A tyrosine stands out beside a run of acidic residues on the target, a DUF669 domain-containing protein from Parcubacteria group bacterium ADurb.Bin216. The binder is a 70-residue minibinder with three helices. All structures here are models, and every effect on binding is computed from them rather than measured.

Target: MSFLNQNFDDVFEPKSVKEGEYQLRVLDAQTKTSAKTGGEYISAKLEIIGEPEAKDINHVMMLPTQNDDLKKKNSRLSAIANFLKACGLDPASTGNIQELIGCTCWAILIEETDPEYGMQNRIRKFVVGR

Starting binder: MSAEDRYLAASIIFAFATMIEESGEDVPSYLALLRRNLRKYRAQGVGLEDAQDLLMDDAFAELERRKAAQ

Here is the predicted structure of the unmutated complex.
């Protein structure tokens, strides 16, 4: 028996999941501002529902900058809008980023090997209108 | 580096991958830059959460640098 009165025999290392479609829950979401450039970004942390041994996923999305052309601005806004829509929120009426916390969404995850850190997941895209 | 530290470091680096890809930039070269900078910040004793903010600054700066070089 451990000093914490716990059983450590079944402790597991968090792992990546195979590529596929998963339901996620937003654990945290913040808007942050670059100290050097003034650029803004969203930083989100998500868990994979139904995968208790899986790593949580961090995901960042830039807001448009003044230097973005129309195509790049649209791409960045679309990525954010798709995240909001996948979570059941209307981008036009969402009042603050904290409304995402606790929401669930469907997303396509990929599994990639990092040359330094090994197998990792990232969100390829959020599923909208599923 | 402990398994937990490797997990957190990896998650910080990979958080940027989709954003970089959607920006039309070369993902491997950007992630290599971020990995190099993370190693530097950690050698200086910077905590992983603080390092994420510094890496985002580095990512913003590099996007601007590459745009200016075009």
């Amino acid at each position: 028996m451990s000093f914490l009165n716990q059983n450590f025999d079944d402790v597991f290392e968090p792992k990546s999941v195979k590529e596929g479609e998963y339901q996620l829950r937003v654990l945290d979401a913040q808007t942050k501002t670059s100290a050097k450039t003034g650029g803004e970004y969203i930083s989100a942390k998500l868990e994979i529902i139904g995968e208790p041994e899986a790593k949580d996923i961090n995901h960042v999305m830039m807001l448009p900058t003044q230097n973005d052309d129309l195509k790049k601005k649209n791409s960045r806004l679309s990525a954010i809008a798709n995240f909001l829509k996948a979570c059941g929120l209307d981008p036009a009426s969402t009042g603050n980023i904290q409304e995402l916390i606790g929401c669930t969404c469907w997303a396509i995850l990929i599994e990639e090997t990092d040359p330094e850190y090994g197998m990792q997941n990232r969100i390829r895209k959020f599923v909208v209108g599923r | 580096m402990s398994a937990e530290d490797r997990y957190l470091a990896a998650s910080i680096i990979f958080a940027f991958a989709t954003m970089i890809e959607e920006s039309g930039e070369d993902v491997p070269s950007y992630l290599a830059l971020l990995r190099r900078n993370l190693r530097k910040y950690r050698a200086q004793g910077v905590g992983l959460e603080d390092a994420q903010d510094l890496l985002m600054d580095d990512a913003f700066a590099e996007l601007e640098r590459r745009k200016a070089a075009q």

That tyrosine is target Y117, and binder helix 1 lies against it and the strand at target N58 to V60. Helix 2 faces target D114 and E116, while helix 3 covers target K32 to Y41. Each trial edits the reference, the best binder so far.

## Trial 1

R6→A + K67→A is predicted to stabilize the complex and becomes the reference. In helix 1, A6 gives up a hydrogen bond to the target E116 backbone and most packing on Y117. In helix 3, A67 loses contact with target N67. Binder Y7, however, gains hydrogen bonds to target Q120 and the K15 backbone, which may outweigh these losses.

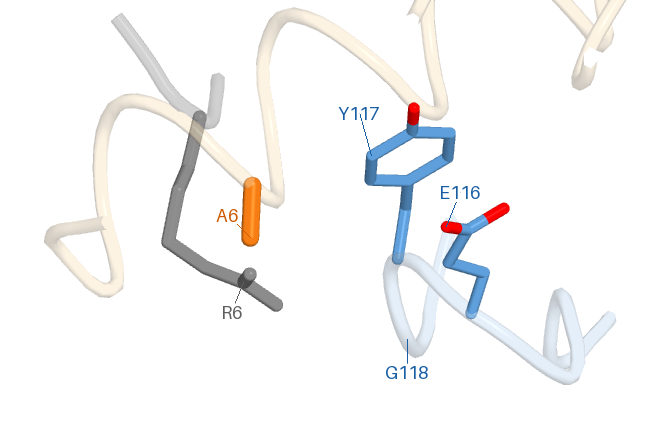
R6→A near target E116 and Y117, with the old side chain gray, the new one orange and target residues blue. Only one of the repeated predictions is pictured each time, with dashes for its possible hydrogen bonds; a bond that most other predictions lack is treated as absent in the text.

## Trial 2

With Q52→R + F60→E, both in helix 3, predicted binding is much weaker. R52 trades a hydrogen bond to target S43 for a position near the like-charged K32. F60 covered a broad target patch including Y41 and M62, whereas E60 reaches only T37 and M62. The binder shifts, and either repulsion or lost packing could be responsible.

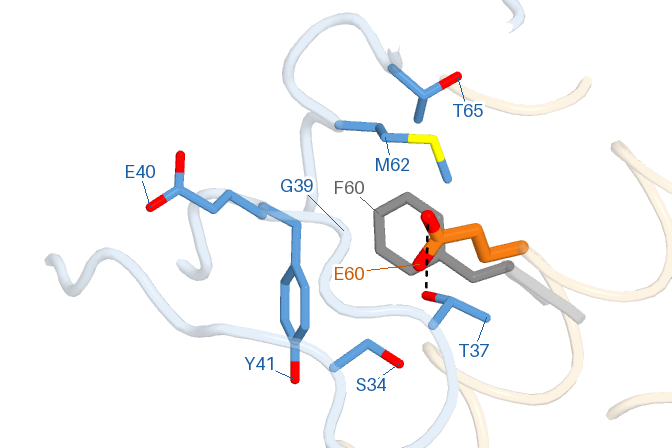
F60→E among target T37, Y41 and M62.

## Trial 3

F16→M + T18→Y is predicted to destabilize the complex. M16 only grazes target V60, which the phenylalanine packed against. Y18 rests on target H59 and M61 but lacks threonine's hydrogen bonds to R122 and the I123 backbone. A short hydroxyl side chain probably suits this helix 1 position better.

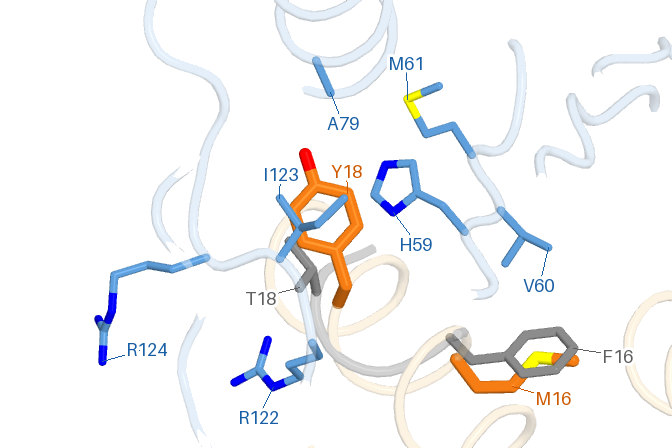
F16→M + T18→Y beside target H59, V60, R122 and I123.

## Trial 4

A10→V + A15→D + E22→R is predicted to be severely damaging, and no reliable binding pose emerges. In the reference, A10 lies against target Y117 and Q120, A15 against N58 to V60, and the E22 backbone bonds to target S75. The two alanines may leave little room for branching or charge.

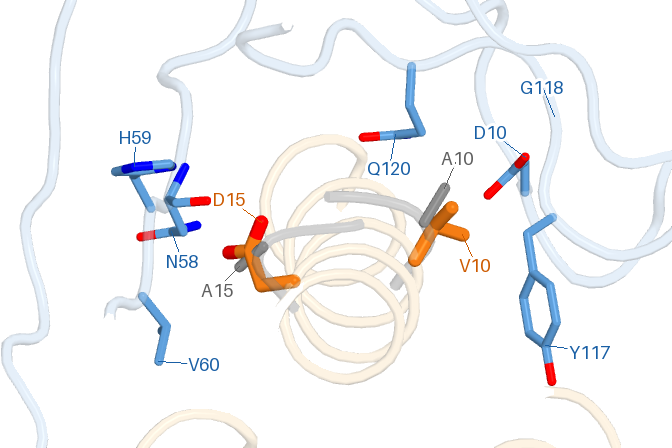
A10→V + A15→D with target N58, V60, Y117 and Q120.

## Trial 5

Predicted binding falls sharply with Y7→W + A17→L + R35→A, and the binder cannot be placed with confidence. Tryptophan lacks the hydroxyl of Y7, a residue that bonded to target K15, S16 and Q120. Leucine adds bulk beside target R122, and alanine removes helix 2's salt bridge to target D114. Any of these could matter.

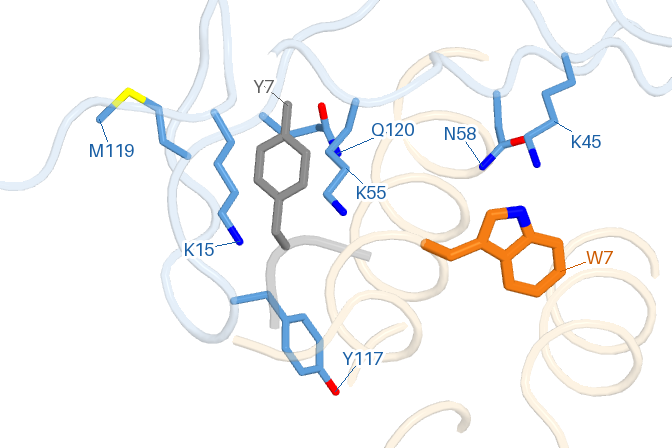
Y7→W overlaid on the reference pose, near target K15, K55 and Q120.

## Trial 6

A9→Y + T18→P + R39→L is predicted to destabilize the complex greatly. Y9 still packs on target Y117, but P18 loses the threonine's hydrogen bonds and L39 loses the salt bridge to target E116. Proline also has no amide hydrogen, so it may distort helix 1.

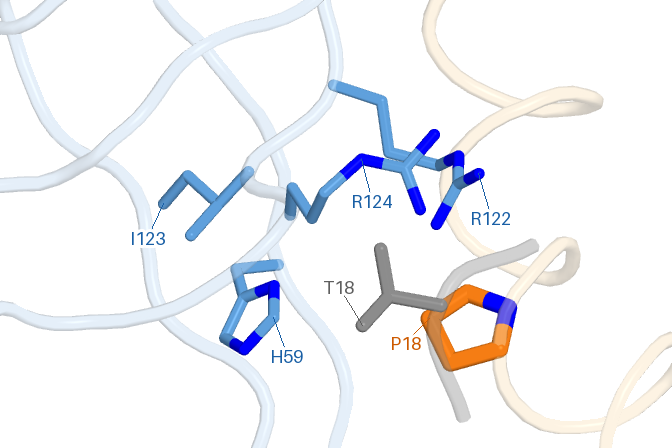
T18→P beside target H59, R122 and I123.

## Trial 7

F14→G + F60→E + L63→Y is predicted to be highly advantageous, and all three edits carry forward. G14 surrenders packing on target E112 to D114 and barely reaches Q120 and R122. E60 forms a salt bridge with target R76, despite the nearby acid D68. Y63 packs on target K72, where the leucine had touched M62.

Removing the ring at binder position 14 may let the helices settle differently. F60→E also appeared in trial 2, with different partners, so its value seems to depend on its surroundings.

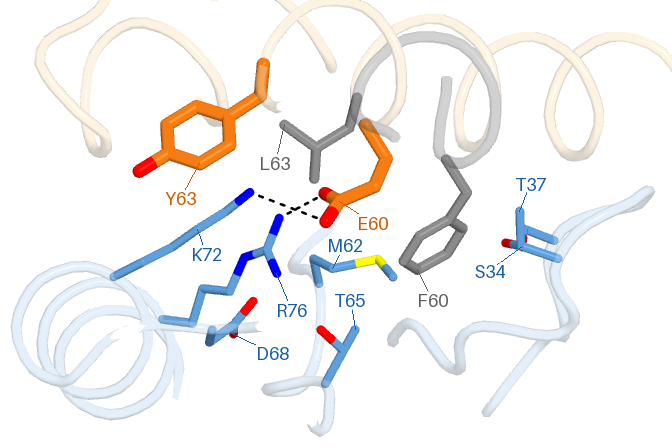
F60→E + L63→Y with target M62, D68, K72 and R76.

## Trial 8

S11→T + A15→L + R39→N gives far weaker predicted binding and no dependable pose. S11 had hydrogen-bonded to target N58, A15 had nestled against N58 to V60, and R39 had paired with target E116. As in trial 4, enlarging A15 may crowd the strand, though other edits accompany it both times.

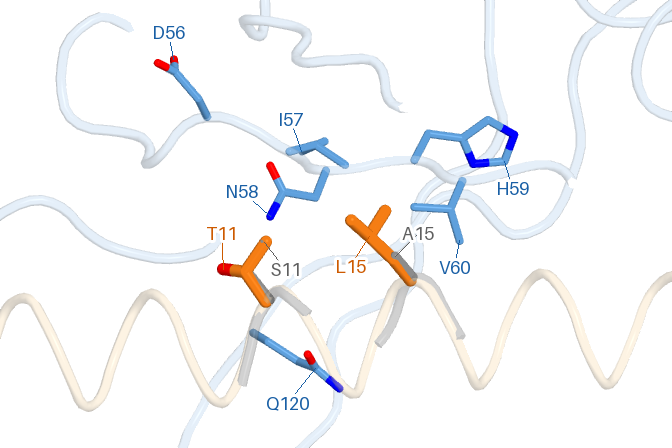
S11→T + A15→L overlaid on the reference pose, along target N58 to V60.

## Trial 9

S11→K + R35→F is predicted to be very damaging, again leaving the pose uncertain. A long lysine replaces the small hydroxyl that met target N58. Phenylalanine can neither pair with nor hydrogen-bond to target D114, making it a plausible mismatch for this acidic patch.

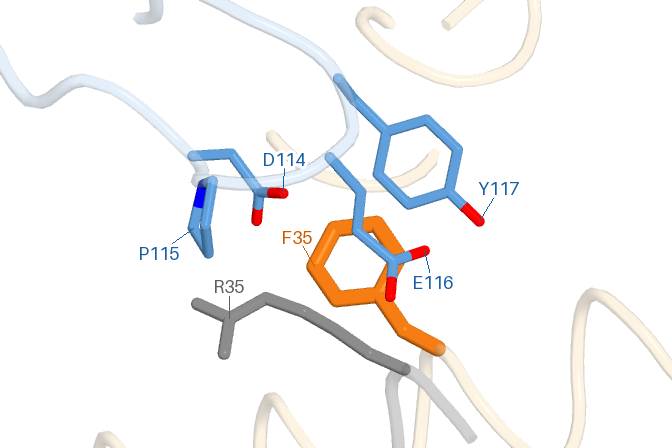
R35→F overlaid on the reference pose, beside target D114 to Y117.

## Trial 10

Predicted binding is weaker with A6→D + A10→K + G14→F. D6, like the alanine, only brushes target Y117. K10 keeps its packing on target Y117 and Q120 but brings positive charge near K55. The restored F14 touches target D114 and Q120, so the loss may reflect repulsion, renewed bulk or both.

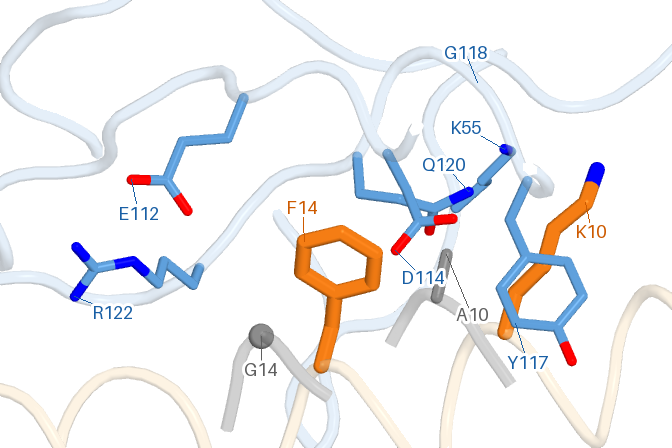
A10→K + G14→F among target K55, D114, Y117 and Q120.

## Trial 11

I13→L + R35→N is predicted to be tolerated, with about the same binding, and the reference stays. L13 packs on target Y117, where isoleucine had only skimmed D114. N35 replaces the salt bridge to target D114 with a hydrogen bond, and binder R42 gains contact with target Y117. A neutral donor apparently suffices at position 35 in this combination.

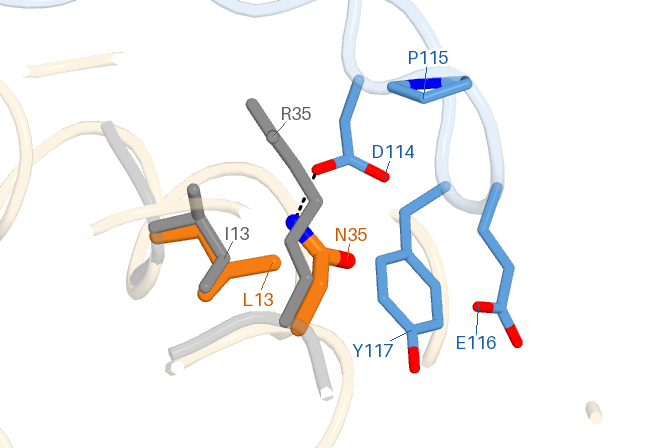
I13→L + R35→N near target D114 and Y117.

## Trial 12

M19→E + A32→E + K40→A is predicted to destabilize the complex severely. E19 gains a salt bridge to target R76 but abandons methionine's packing on V60 and M61. Binder positions 32 and 40 make no lasting target contact before or after. Lost hydrophobic packing is the likeliest cause, although effects on helix 2 remain possible.

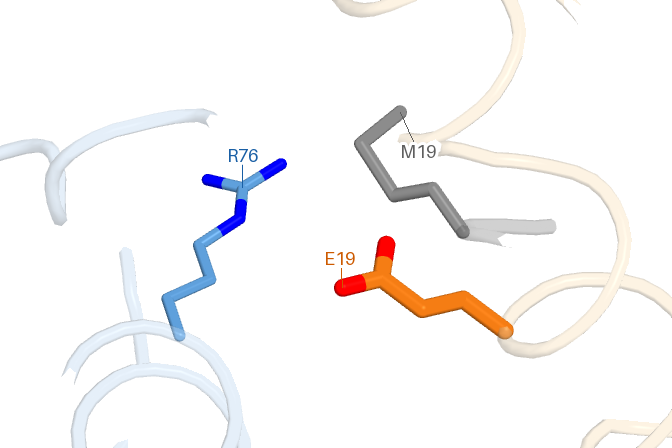
M19→E near target R76, with the old binder overlaid on the new pose.

## Trial 13

E22→L + L38→K + R39→K makes predicted binding much weaker, and the model finds no convincing pose. E22 had bonded to target S75 through its backbone, which leucine retains. Lysine puts charge where L38 packed on target Y117. K39 stays positive but may not reproduce arginine's salt bridge to target E116.

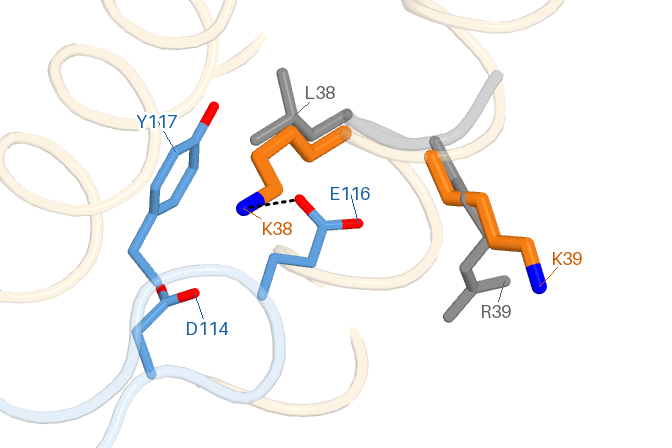
L38→K + R39→K beside target E116 and Y117.

## Trial 14

M19→V + L54→Q + D57→Y is predicted to be strongly damaging. V19 touches target V60 and M62 but loses M61, and Q54 loses most of leucine's packing on target A35 and K36. Y57 keeps some packing but none of aspartate's hydrogen bonds to target S34 through T37. A compact carboxylate probably suits that loop's hydroxyls and backbone amides far better.

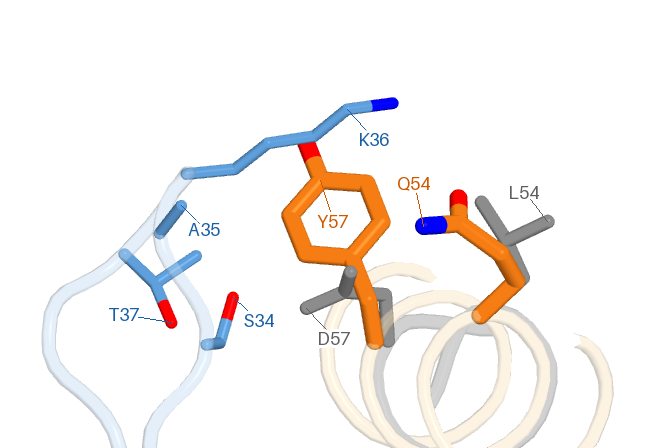
L54→Q + D57→Y along target S34 to T37.

## Trial 15

L38→F + R42→E, both in helix 2, greatly weakens predicted binding. F38 still packs on target Y117, and E42 hydrogen-bonds to it where arginine scarcely touched. These local contacts do not explain the result. Farther away, binder M19 loses target V60 and binder E22 loses target S75.

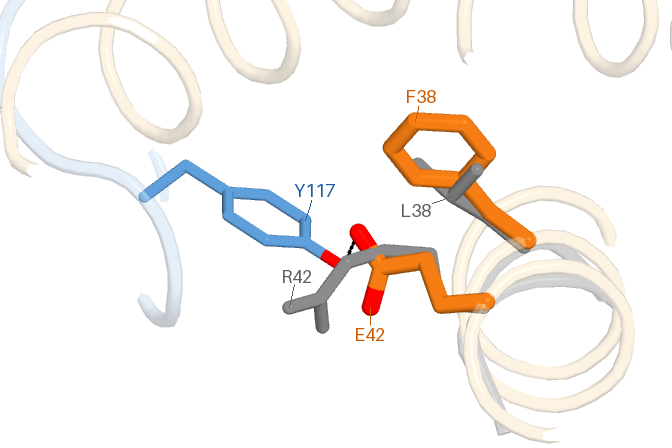
L38→F + R42→E around target Y117.

## Trial 16

A9→I + A17→L + Q52→N is predicted to be heavily damaging, with no trustworthy pose. The larger side chains replace alanines lying against target Y117 and R122. Asparagine may be too short to keep glutamine's hydrogen bonds to target Y41 and S43. A17→L also featured in trial 5, making it suspect without isolating it.

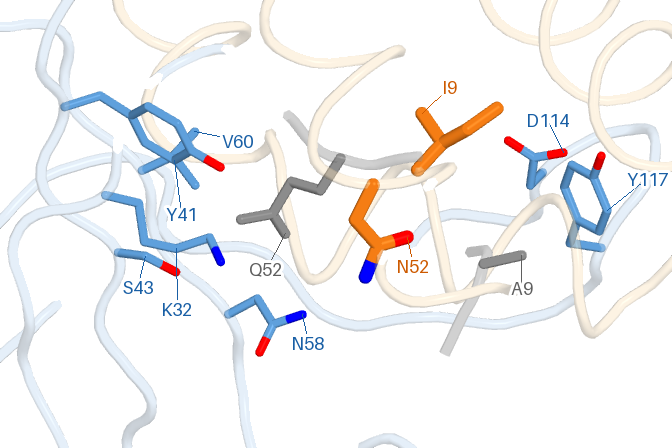
A9→I + Q52→N overlaid on the reference pose, near target Y41, S43 and Y117.

## What the target wants

The best design comes from trial 7 and carries R6→A + F14→G + F60→E + L63→Y + K67→A. Its modelled interface is confident, and its predicted binding is far stronger than that of the starting binder.

Final binder: MSAEDAYLAASIIGAFATMIEESGEDVPSYLALLRRNLRKYRAQGVGLEDAQDLLMDDAEAEYERRAAAQ

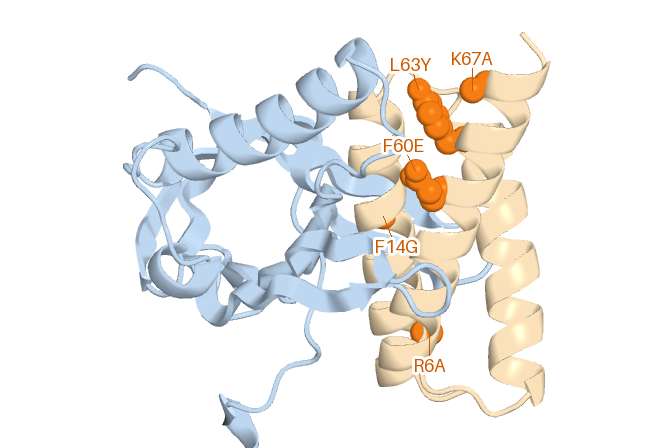
The final complex, with the target pale blue, the binder pale orange and side chains changed from the start as orange spheres.

Because the edits came in groups, single-position preferences are inferences. On binder helix 1, the predictions favor small residues at 9, 10, 14, 15 and 17, close against the target's strands. They also favor Y7 near target K55 and Q120, hydroxyls at S11 and T18 for target N58 and R122, and hydrophobic M19 against target V60 and M61.

On helix 2, they favor a hydrogen-bond donor at 35 for target D114, R39 for target E116 and L38 against target Y117. On helix 3, Q52, D53 and D57 supply polar bonds across target K32 to S43, while E60 and Y63, alongside binder G14, meet target R76 and K72.

The predictions argue against bulk on the close-fitting face of helix 1, proline within it, and positive charge near target K32 or K55. They also caution against trading established packing or hydrogen-bond networks for one new contact.